User: What is the target, and where does the binder sit on it?

Expert: It is a putative transcriptional regulator of a viral defense system from Rufibacter, possibly just one domain. The binder, a nanobody, sits on a mostly helical surface with greasy side chains and polar edges. All structures and binding outcomes here come from computation, not measurement.

User: Here is the target sequence: MEKFDQILLAVYVQVASLADPGDNPVTIASVQEALELTEQQLSVLLARLTEEGLIKISPIGTPPLLYLTRSGLARVRRKQNQAA

And the starting nanobody: QVQLVESGGGSVQAGGSLRLSCAASGNFSSIKVVGWFRQAPGKEREGVAALFPGANFPYYADSVKGRFTVSLDNAKNTVYLQMNSLKPEDTALYYCAARETIRVNLLLDPESYEYWGQGTQVTVSA

Backbone model:
């Protein structure tokens, strides 16, 4: 599984049971723990995911909050359905 | 604490199908990932498939993609492994395992799993 998809999955599994997964954030720390990445490695990948429009990071507040976009959610759900 | 019991193993000819069950008892709500593993005689235990029960998200080893399907029955706290198009190379002792951590990059790593069943034998003849 590619690193991009691992990050999206780490977010998705925390919010999938909620009514509106894209409206429910996670902390960056929770994603870091799910992947065993250094802070620097994760920061680079999050920046690329943001550029691709797959996540949003809210810089307001501490810690920063990470959301799946509509496109990010669609990508994870395609992987979920393709595995069937 | 969680206890796992596998069932559904048996003998089948190549091309056949089997469905394995992993019944969980105890505190299943704490489980984040359930995995299926197998060990053939003289080989190391290897990951076959995994499932995030809360998200109903499956993951498969490349050697079984398109042939095996993992699923969950929430009412019974039971995870299934549907094995289709079986090959002699699929012959092994199959184990169900579970863990309380997400760890998306270790889904097929047996050392990352906390709870284990006793195994069920699958034999595929040519």
């Amino acid at each position: 599984m590619e690193k991009f998809d691992q990050i999206l999955l780490a977010v998705y599994v925390q919010v999938a049971s909620l009514a509106d997964p894209g409206d429910n954030p996670v902390t960056i720390a929770s994603v870091q723990e799910a992947l065993e990445l250094t802070e620097q490695q994760l920061s680079v990948l999050l920046a690329r995911l943001t550029e691709e429009g797959l996540i949003k990071i809210s810089p307001i507040g501490t810690p920063p909050l990470l959301y799946l976009t509509r496109s990010g959610l669609a990508r994870v759900r395609r992987k979920q359905n393709q595995a069937a | 604490q969680v206890q796992l019991v596998e069932s559904g193993g048996g003998s089948v000819q190549a091309g056949g199908s089997l469905r394995l069950s992993c019944a969980a008892s105890g505190n299943f709500s704490s489980i984040k990932v359930v995995g299926w593993f197998r060990q053939a005689p003289g080989k190391e235990r290897e990951g076959v498939a995994a499932l995030f029960p809360g998200a109903n998200f499956p993951y498969y080893a490349d050697s079984v993609k398109g042939r095996f399907t993992v699923s969950l029955d929430n009412a019974k706290n039971t995870v299934y492994l549907q094995m289709n198009s079986l090959k002699p190379e699929d012959t092994a002792l199959y184990y169900c395992a579970a863990r309380e951590t997400i760890r998306v990059n270790l889904l097929l790593d047996p050392e990352s799993y906390e709870y284990w069943g006793q195994g069920t034998q699958v034999t595929v003849s040519a």

How do they meet?

Expert: Numbering runs sequentially along each chain, without an antibody scheme. The nanobody's CDR2 loop covers target Leu9, Tyr12, Val13, Val76, Lys79 and Gln80. Its CDR3 loop reaches target Gln6, Leu9, Ala10, Val13 and the stretch from Ala34 to Glu36.

User: What does the nanobody mutation Ala55→Asp do?

Expert: This candidate is predicted to bind far more weakly. In CDR2, Ala55 rests against target Tyr12 and Val13 while its backbone hydrogen-bonds to target Gln80. With aspartate, no reliable complex emerges, probably because a charge is costly to bury on that greasy patch. The starting design remains the current lead.

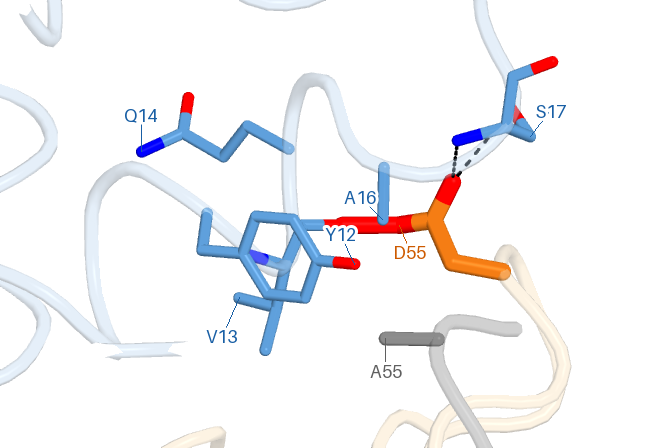
Ala55→Asp near target Tyr12, Val13 and Ala16, with the old side chain gray, the new one orange and target residues blue. Each close-up shows one of several predicted models, with close polar atoms joined by dashes; some don't hold up in repeat predictions, and the text doesn't count them.

User: What about Phe52→Leu, Gly54→Asp and Ile102→Leu together?

Expert: The trio is predicted to be helpful and becomes the current lead. Leu52 in CDR2 keeps the phenylalanine's contacts with target Leu9 and Val13, and Leu102 in CDR3 keeps the isoleucine's with target Val13 and Ala34. Asp54 grazes target Val13 and Ala16, where glycine grazed Ser17. Nanobody Tyr59 also gains a hydrogen bond to the backbone of target Met1. The leucines may fit better, but this candidate cannot single out a cause.

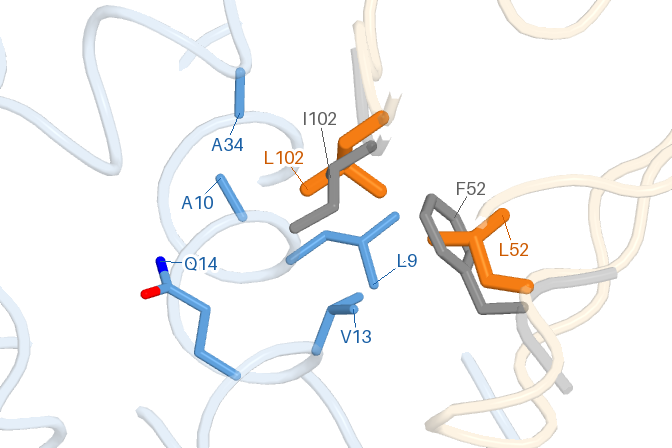
Ile102→Leu and Phe52→Leu beside target Leu9, Val13 and Ala34.

User: And Arg99→Thr, in CDR3?

Expert: It is computed to be favorable, so it joins the current lead. Neither side chain holds a steady contact with the target. Elsewhere, nanobody Arg103 gains a hydrogen bond to the backbone of target Glu33, while Leu102 loses its contact with target Val13 and Asn105 with target Glu36. The benefit may come indirectly, through loop shape.

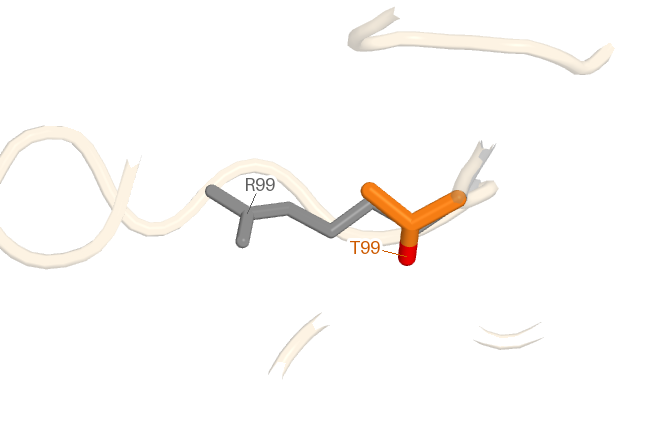
Arg99→Thr, with no target residue close enough to draw.

User: How do Asn56→Lys, Tyr59→Phe and Leu107→Glu fare?

Expert: Together they are predicted to be severely damaging and are dropped. Asn56 uses its backbone to hydrogen-bond to target Gln80, Tyr59 both touches and hydrogen-bonds to target Met1, and Leu107 just brushes Met1. The candidate has no dependable binding arrangement. Phenylalanine lacks tyrosine's hydroxyl, but the two new charges could equally be responsible.

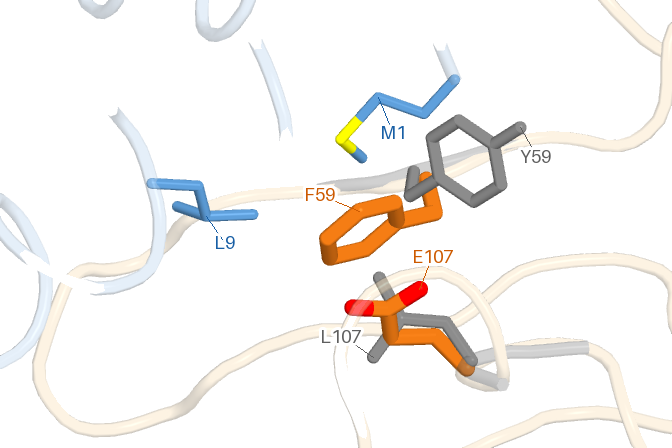
Tyr59→Phe and Leu107→Glu near target Met1 and Leu9, overlaid on the earlier design's pose.

User: What happens with Pro58→Thr?

Expert: Binding is predicted to be much weaker, so proline stays. Pro58 lies against target Gln80, whereas threonine hydrogen-bonds to that residue's backbone. Neighboring Phe57 loses target Val76 and picks up Met1, and Leu102 regains target Val13. Proline's rigid ring may hold CDR2 in a shape worth more than the added bond.

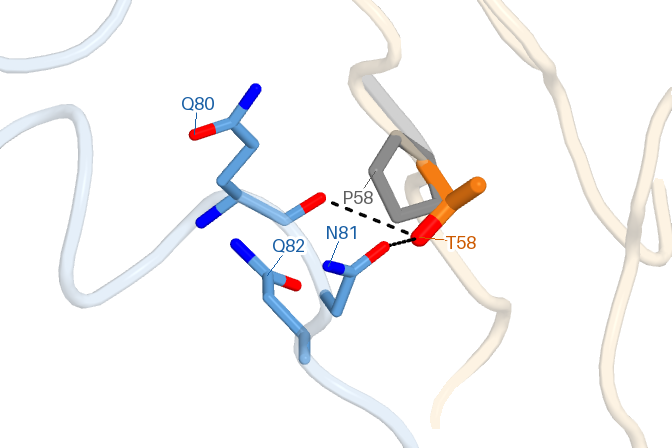
Pro58→Thr beside target Gln80, Asn81 and Gln82.

User: And Leu102→Met?

Expert: That mutation is computed to be unfavorable and is set aside. Leucine touches target Ala34, and methionine trades that contact for Val13. Both are hydrophobic, so the branched, less flexible leucine may simply suit the space better.

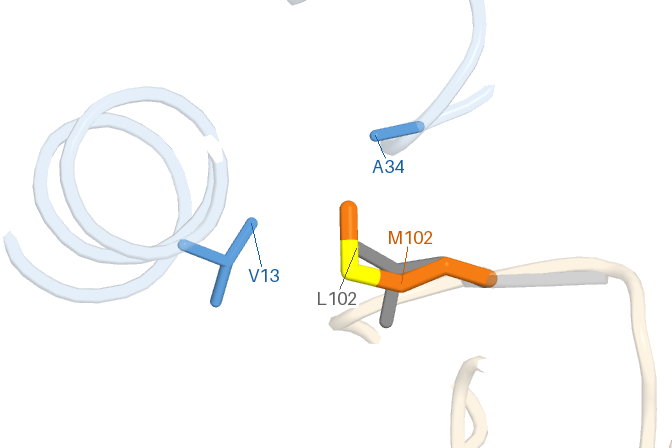
Leu102→Met near target Val13 and Ala34.

User: What comes of Asn105→Gly?

Expert: The candidate is predicted to bind more tightly and takes over as the current lead. In CDR3, Asn105 only skims target Gln6, Ala34 and Leu35, and glycine skims Gln6 alone. Nanobody Leu106 now settles against target Glu36, while Arg103 loses its bond to target Glu33. Glycine's backbone freedom may let the loop turn more comfortably.

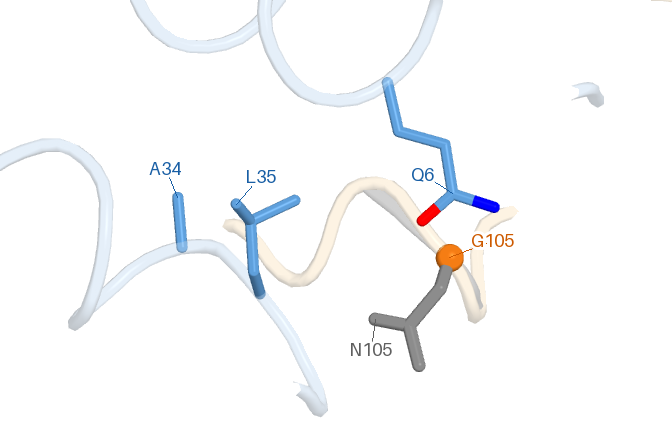
Asn105→Gly near target Gln6, Ala34 and Leu35.

User: How about Ala55→Pro, Tyr59→Phe and Arg103→Asn?

Expert: This set is predicted to be very harmful and is not kept. No trustworthy complex forms to replace the one in which Ala55 meets target Tyr12, Val13 and Gln80, Tyr59 holds target Met1, and Arg103 grazes target Ala34 and Glu36. Proline has no backbone NH to donate and could distort CDR2, but any of the three might be at fault.

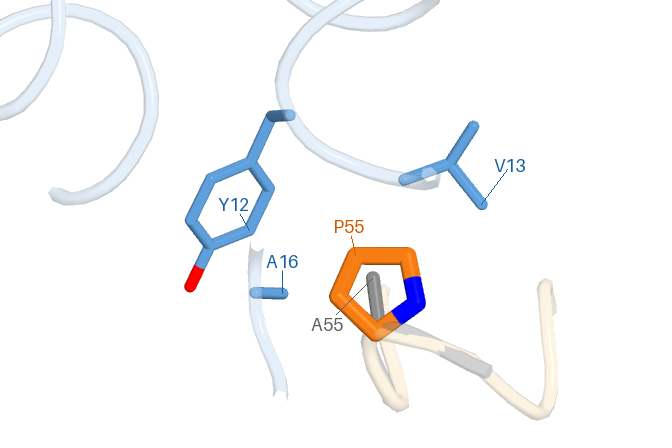
Ala55→Pro beside target Tyr12, Val13 and Ala16, overlaid on the earlier design's pose.

User: What does Ala55→Glu do?

Expert: It is computed to be strongly unfavorable, so alanine remains. Glutamate keeps the contact with target Val13 and the backbone bond to Gln80 but loses Tyr12. Nanobody Asn56 also loses its bond to target Gln80, and Leu102 slips off target Ala34. As with aspartate, a larger, charged side chain seems a poor match for this snug hydrophobic spot.

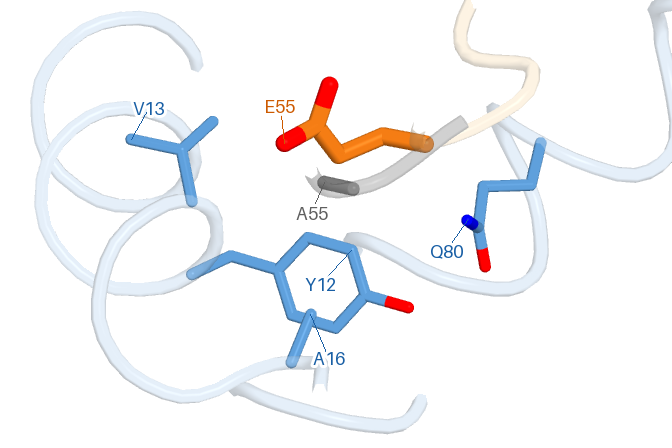
Ala55→Glu among target Tyr12, Val13, Ala16 and Gln80.

User: And Arg103→Glu, Leu106→Gly and Leu107→Ile, all in CDR3?

Expert: Far weaker binding is predicted, and the current lead stands. In that design, Arg103 grazes target Ala34 and Glu36, Leu106 leans on Glu36, and Leu107 brushes target Met1. The candidate finds no convincing placement. Glu103 could repel target Glu36, and glycine removes the side chain that leans on it, though these effects cannot be separated.

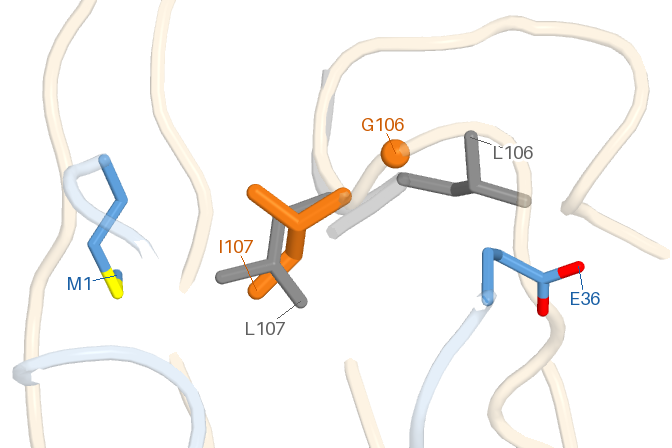
Leu107→Ile and Leu106→Gly near target Met1 and Glu36, overlaid on the earlier design's pose.

User: What about Leu52→Trp, Tyr59→Pro and Leu102→Ile?

Expert: The combination is predicted to be highly damaging and is discarded. In the current lead, Leu52 contacts target Leu9, Tyr59 holds target Met1, and Leu102 is modelled against target Val13 and Ala34. The candidate's position on the target is uncertain. Tryptophan may crowd the interface, and proline cannot reproduce tyrosine's reach, but neither is tested alone.

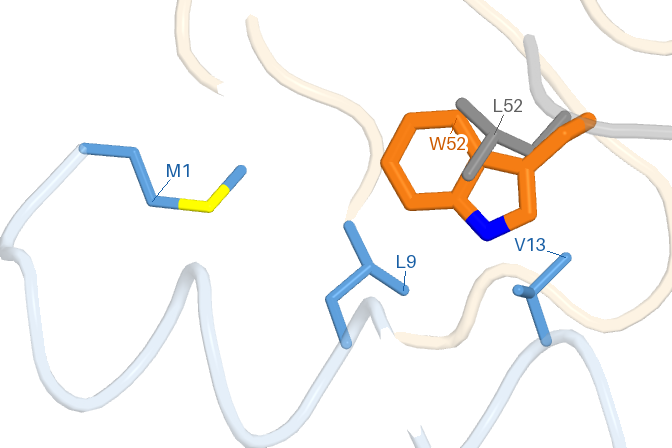
Leu52→Trp near target Met1, Leu9 and Val13, overlaid on the earlier design's pose.

User: How does Ile31→Val fare?

Expert: It is predicted to be harmless, with no clear gain, so isoleucine stays. This CDR1 position makes no lasting target contact with either side chain, which probably explains why losing one carbon matters little.

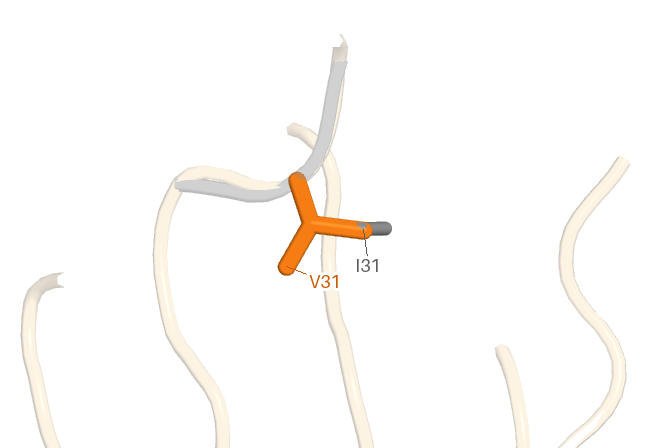
Ile31→Val, with no target residue near enough to show.

User: And Arg103→Ser?

Expert: This candidate is predicted to bind much more weakly and is left behind. Arg103 only grazes target Ala34 and Glu36, yet serine yields no reliable complex. Such light contacts do not explain the loss. Arginine forms a salt bridge with target Glu36 in the starting design, so attraction to that acidic edge may still matter.

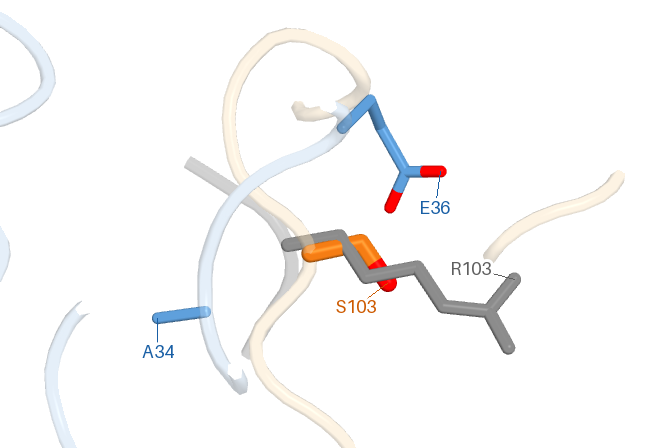
Arg103→Ser near target Ala34 and Glu36, overlaid on the earlier design's pose.

User: What happens with Leu52→Phe, Phe57→Tyr and Leu106→Lys?

Expert: They are computed to be very unfavorable together and are not adopted. Phe52 adds target Val13 to leucine's contact with Leu9. Tyr57 keeps target Leu9 and Gln80 but exchanges Val76 and Lys79 for Tyr12. Lys106 hardly reaches target Glu36, despite their opposite charges. Nanobody Tyr59 loses its bond to target Met1, and new contacts from Leu102 to target Gln14 and Val104 to target Leu35 apparently do not compensate.

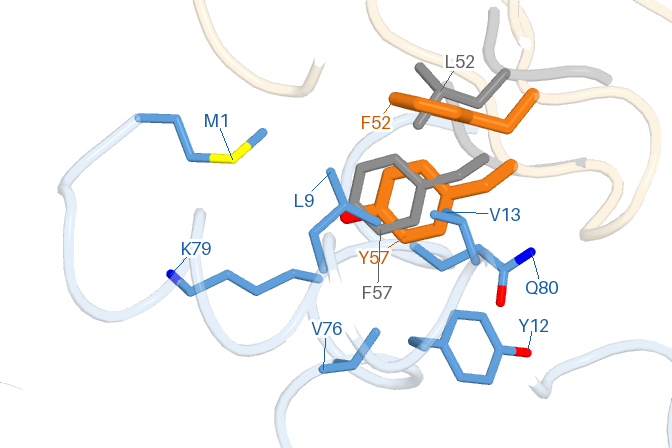
Phe57→Tyr and Leu52→Phe among target Leu9, Tyr12, Val13, Val76, Lys79 and Gln80.

User: What about Phe57→Tyr alone?

Expert: It is predicted to be tolerated, leaving binding about the same, so phenylalanine stays. The ring still meets target Leu9, Val76 and Gln80, swapping Lys79 for Tyr12. The previous candidate's loss therefore probably involves Phe52, Lys106 or the combination.

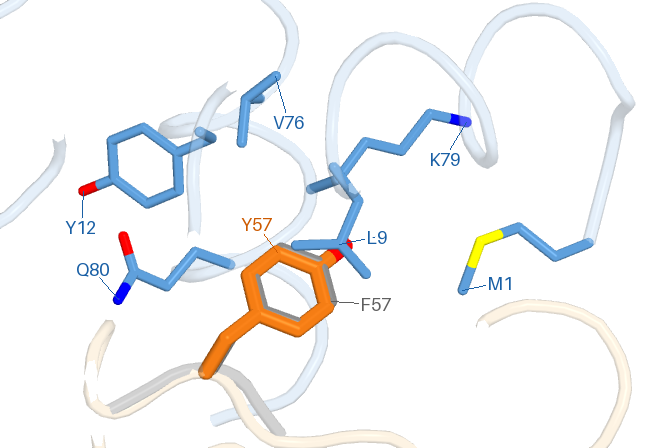
Phe57→Tyr surrounded by target Leu9, Tyr12, Val76, Lys79 and Gln80.

User: And Asp54→Gly?

Expert: The reversal is predicted to be harmful, so aspartate is retained. Asp54 lightly touches target Val13 and Ala16, while glycine makes no steady contact. Aspartate may steady CDR2, and it plausibly contributes to the gain from the trio that introduces it.

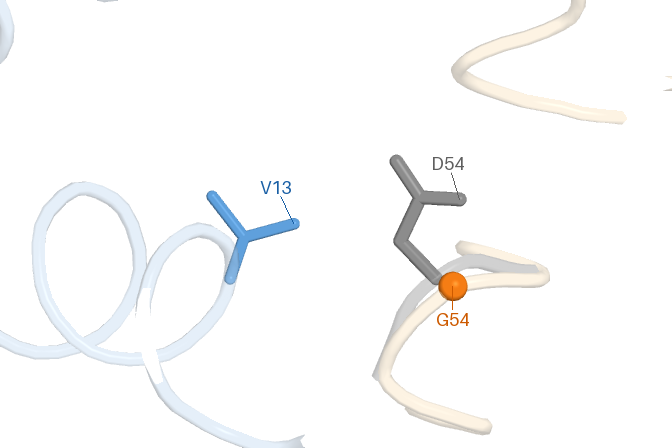
Asp54→Gly near target Val13.

User: Which design is best overall?

Expert: The one carrying Phe52→Leu, Gly54→Asp, Arg99→Thr, Ile102→Leu and Asn105→Gly. It is predicted to bind far more tightly than the start, with a confidently modelled interface.

Its sequence is: QVQLVESGGGSVQAGGSLRLSCAASGNFSSIKVVGWFRQAPGKEREGVAALLPDANFPYYADSVKGRFTVSLDNAKNTVYLQMNSLKPEDTALYYCAATETLRVGLLLDPESYEYWGQGTQVTVSA

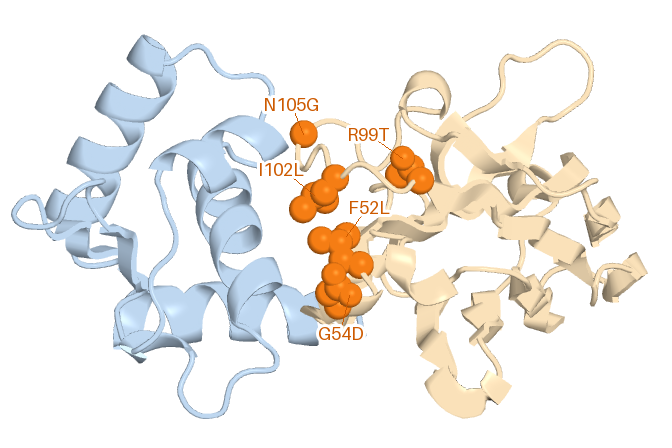
The final complex, with the target pale blue, the nanobody pale orange and side chains that differ from the start as orange spheres.

User: What does this target want from a binder?

Expert: The predictions favor compact hydrophobic side chains over its greasy center: Leu52 on target Leu9, Ala55 on Tyr12 and Val13, and Leu102 on Val13 and Ala34. Nanobody Val104, never varied, covers target Gln6, Leu9 and Ala10 and forms a backbone hydrogen bond with Ala34. Position 57 accepts phenylalanine or tyrosine against target Leu9, Val76 and Gln80.

Around that center, the backbones of nanobody residues 55 and 56 bond to target Gln80, Tyr59 holds target Met1, Tyr60 rests on target Ala83, and Leu106 leans on target Glu36. The predictions also favor Asp54, Pro58, Thr99 and Gly105, perhaps for loop shape, and Arg103 near the target's acidic edge.

They argue against acidic side chains at 55, threonine at 58, methionine at 102 and serine at 103. Replacing Tyr59 or Leu106 also looks risky, although that evidence comes only from combined mutations.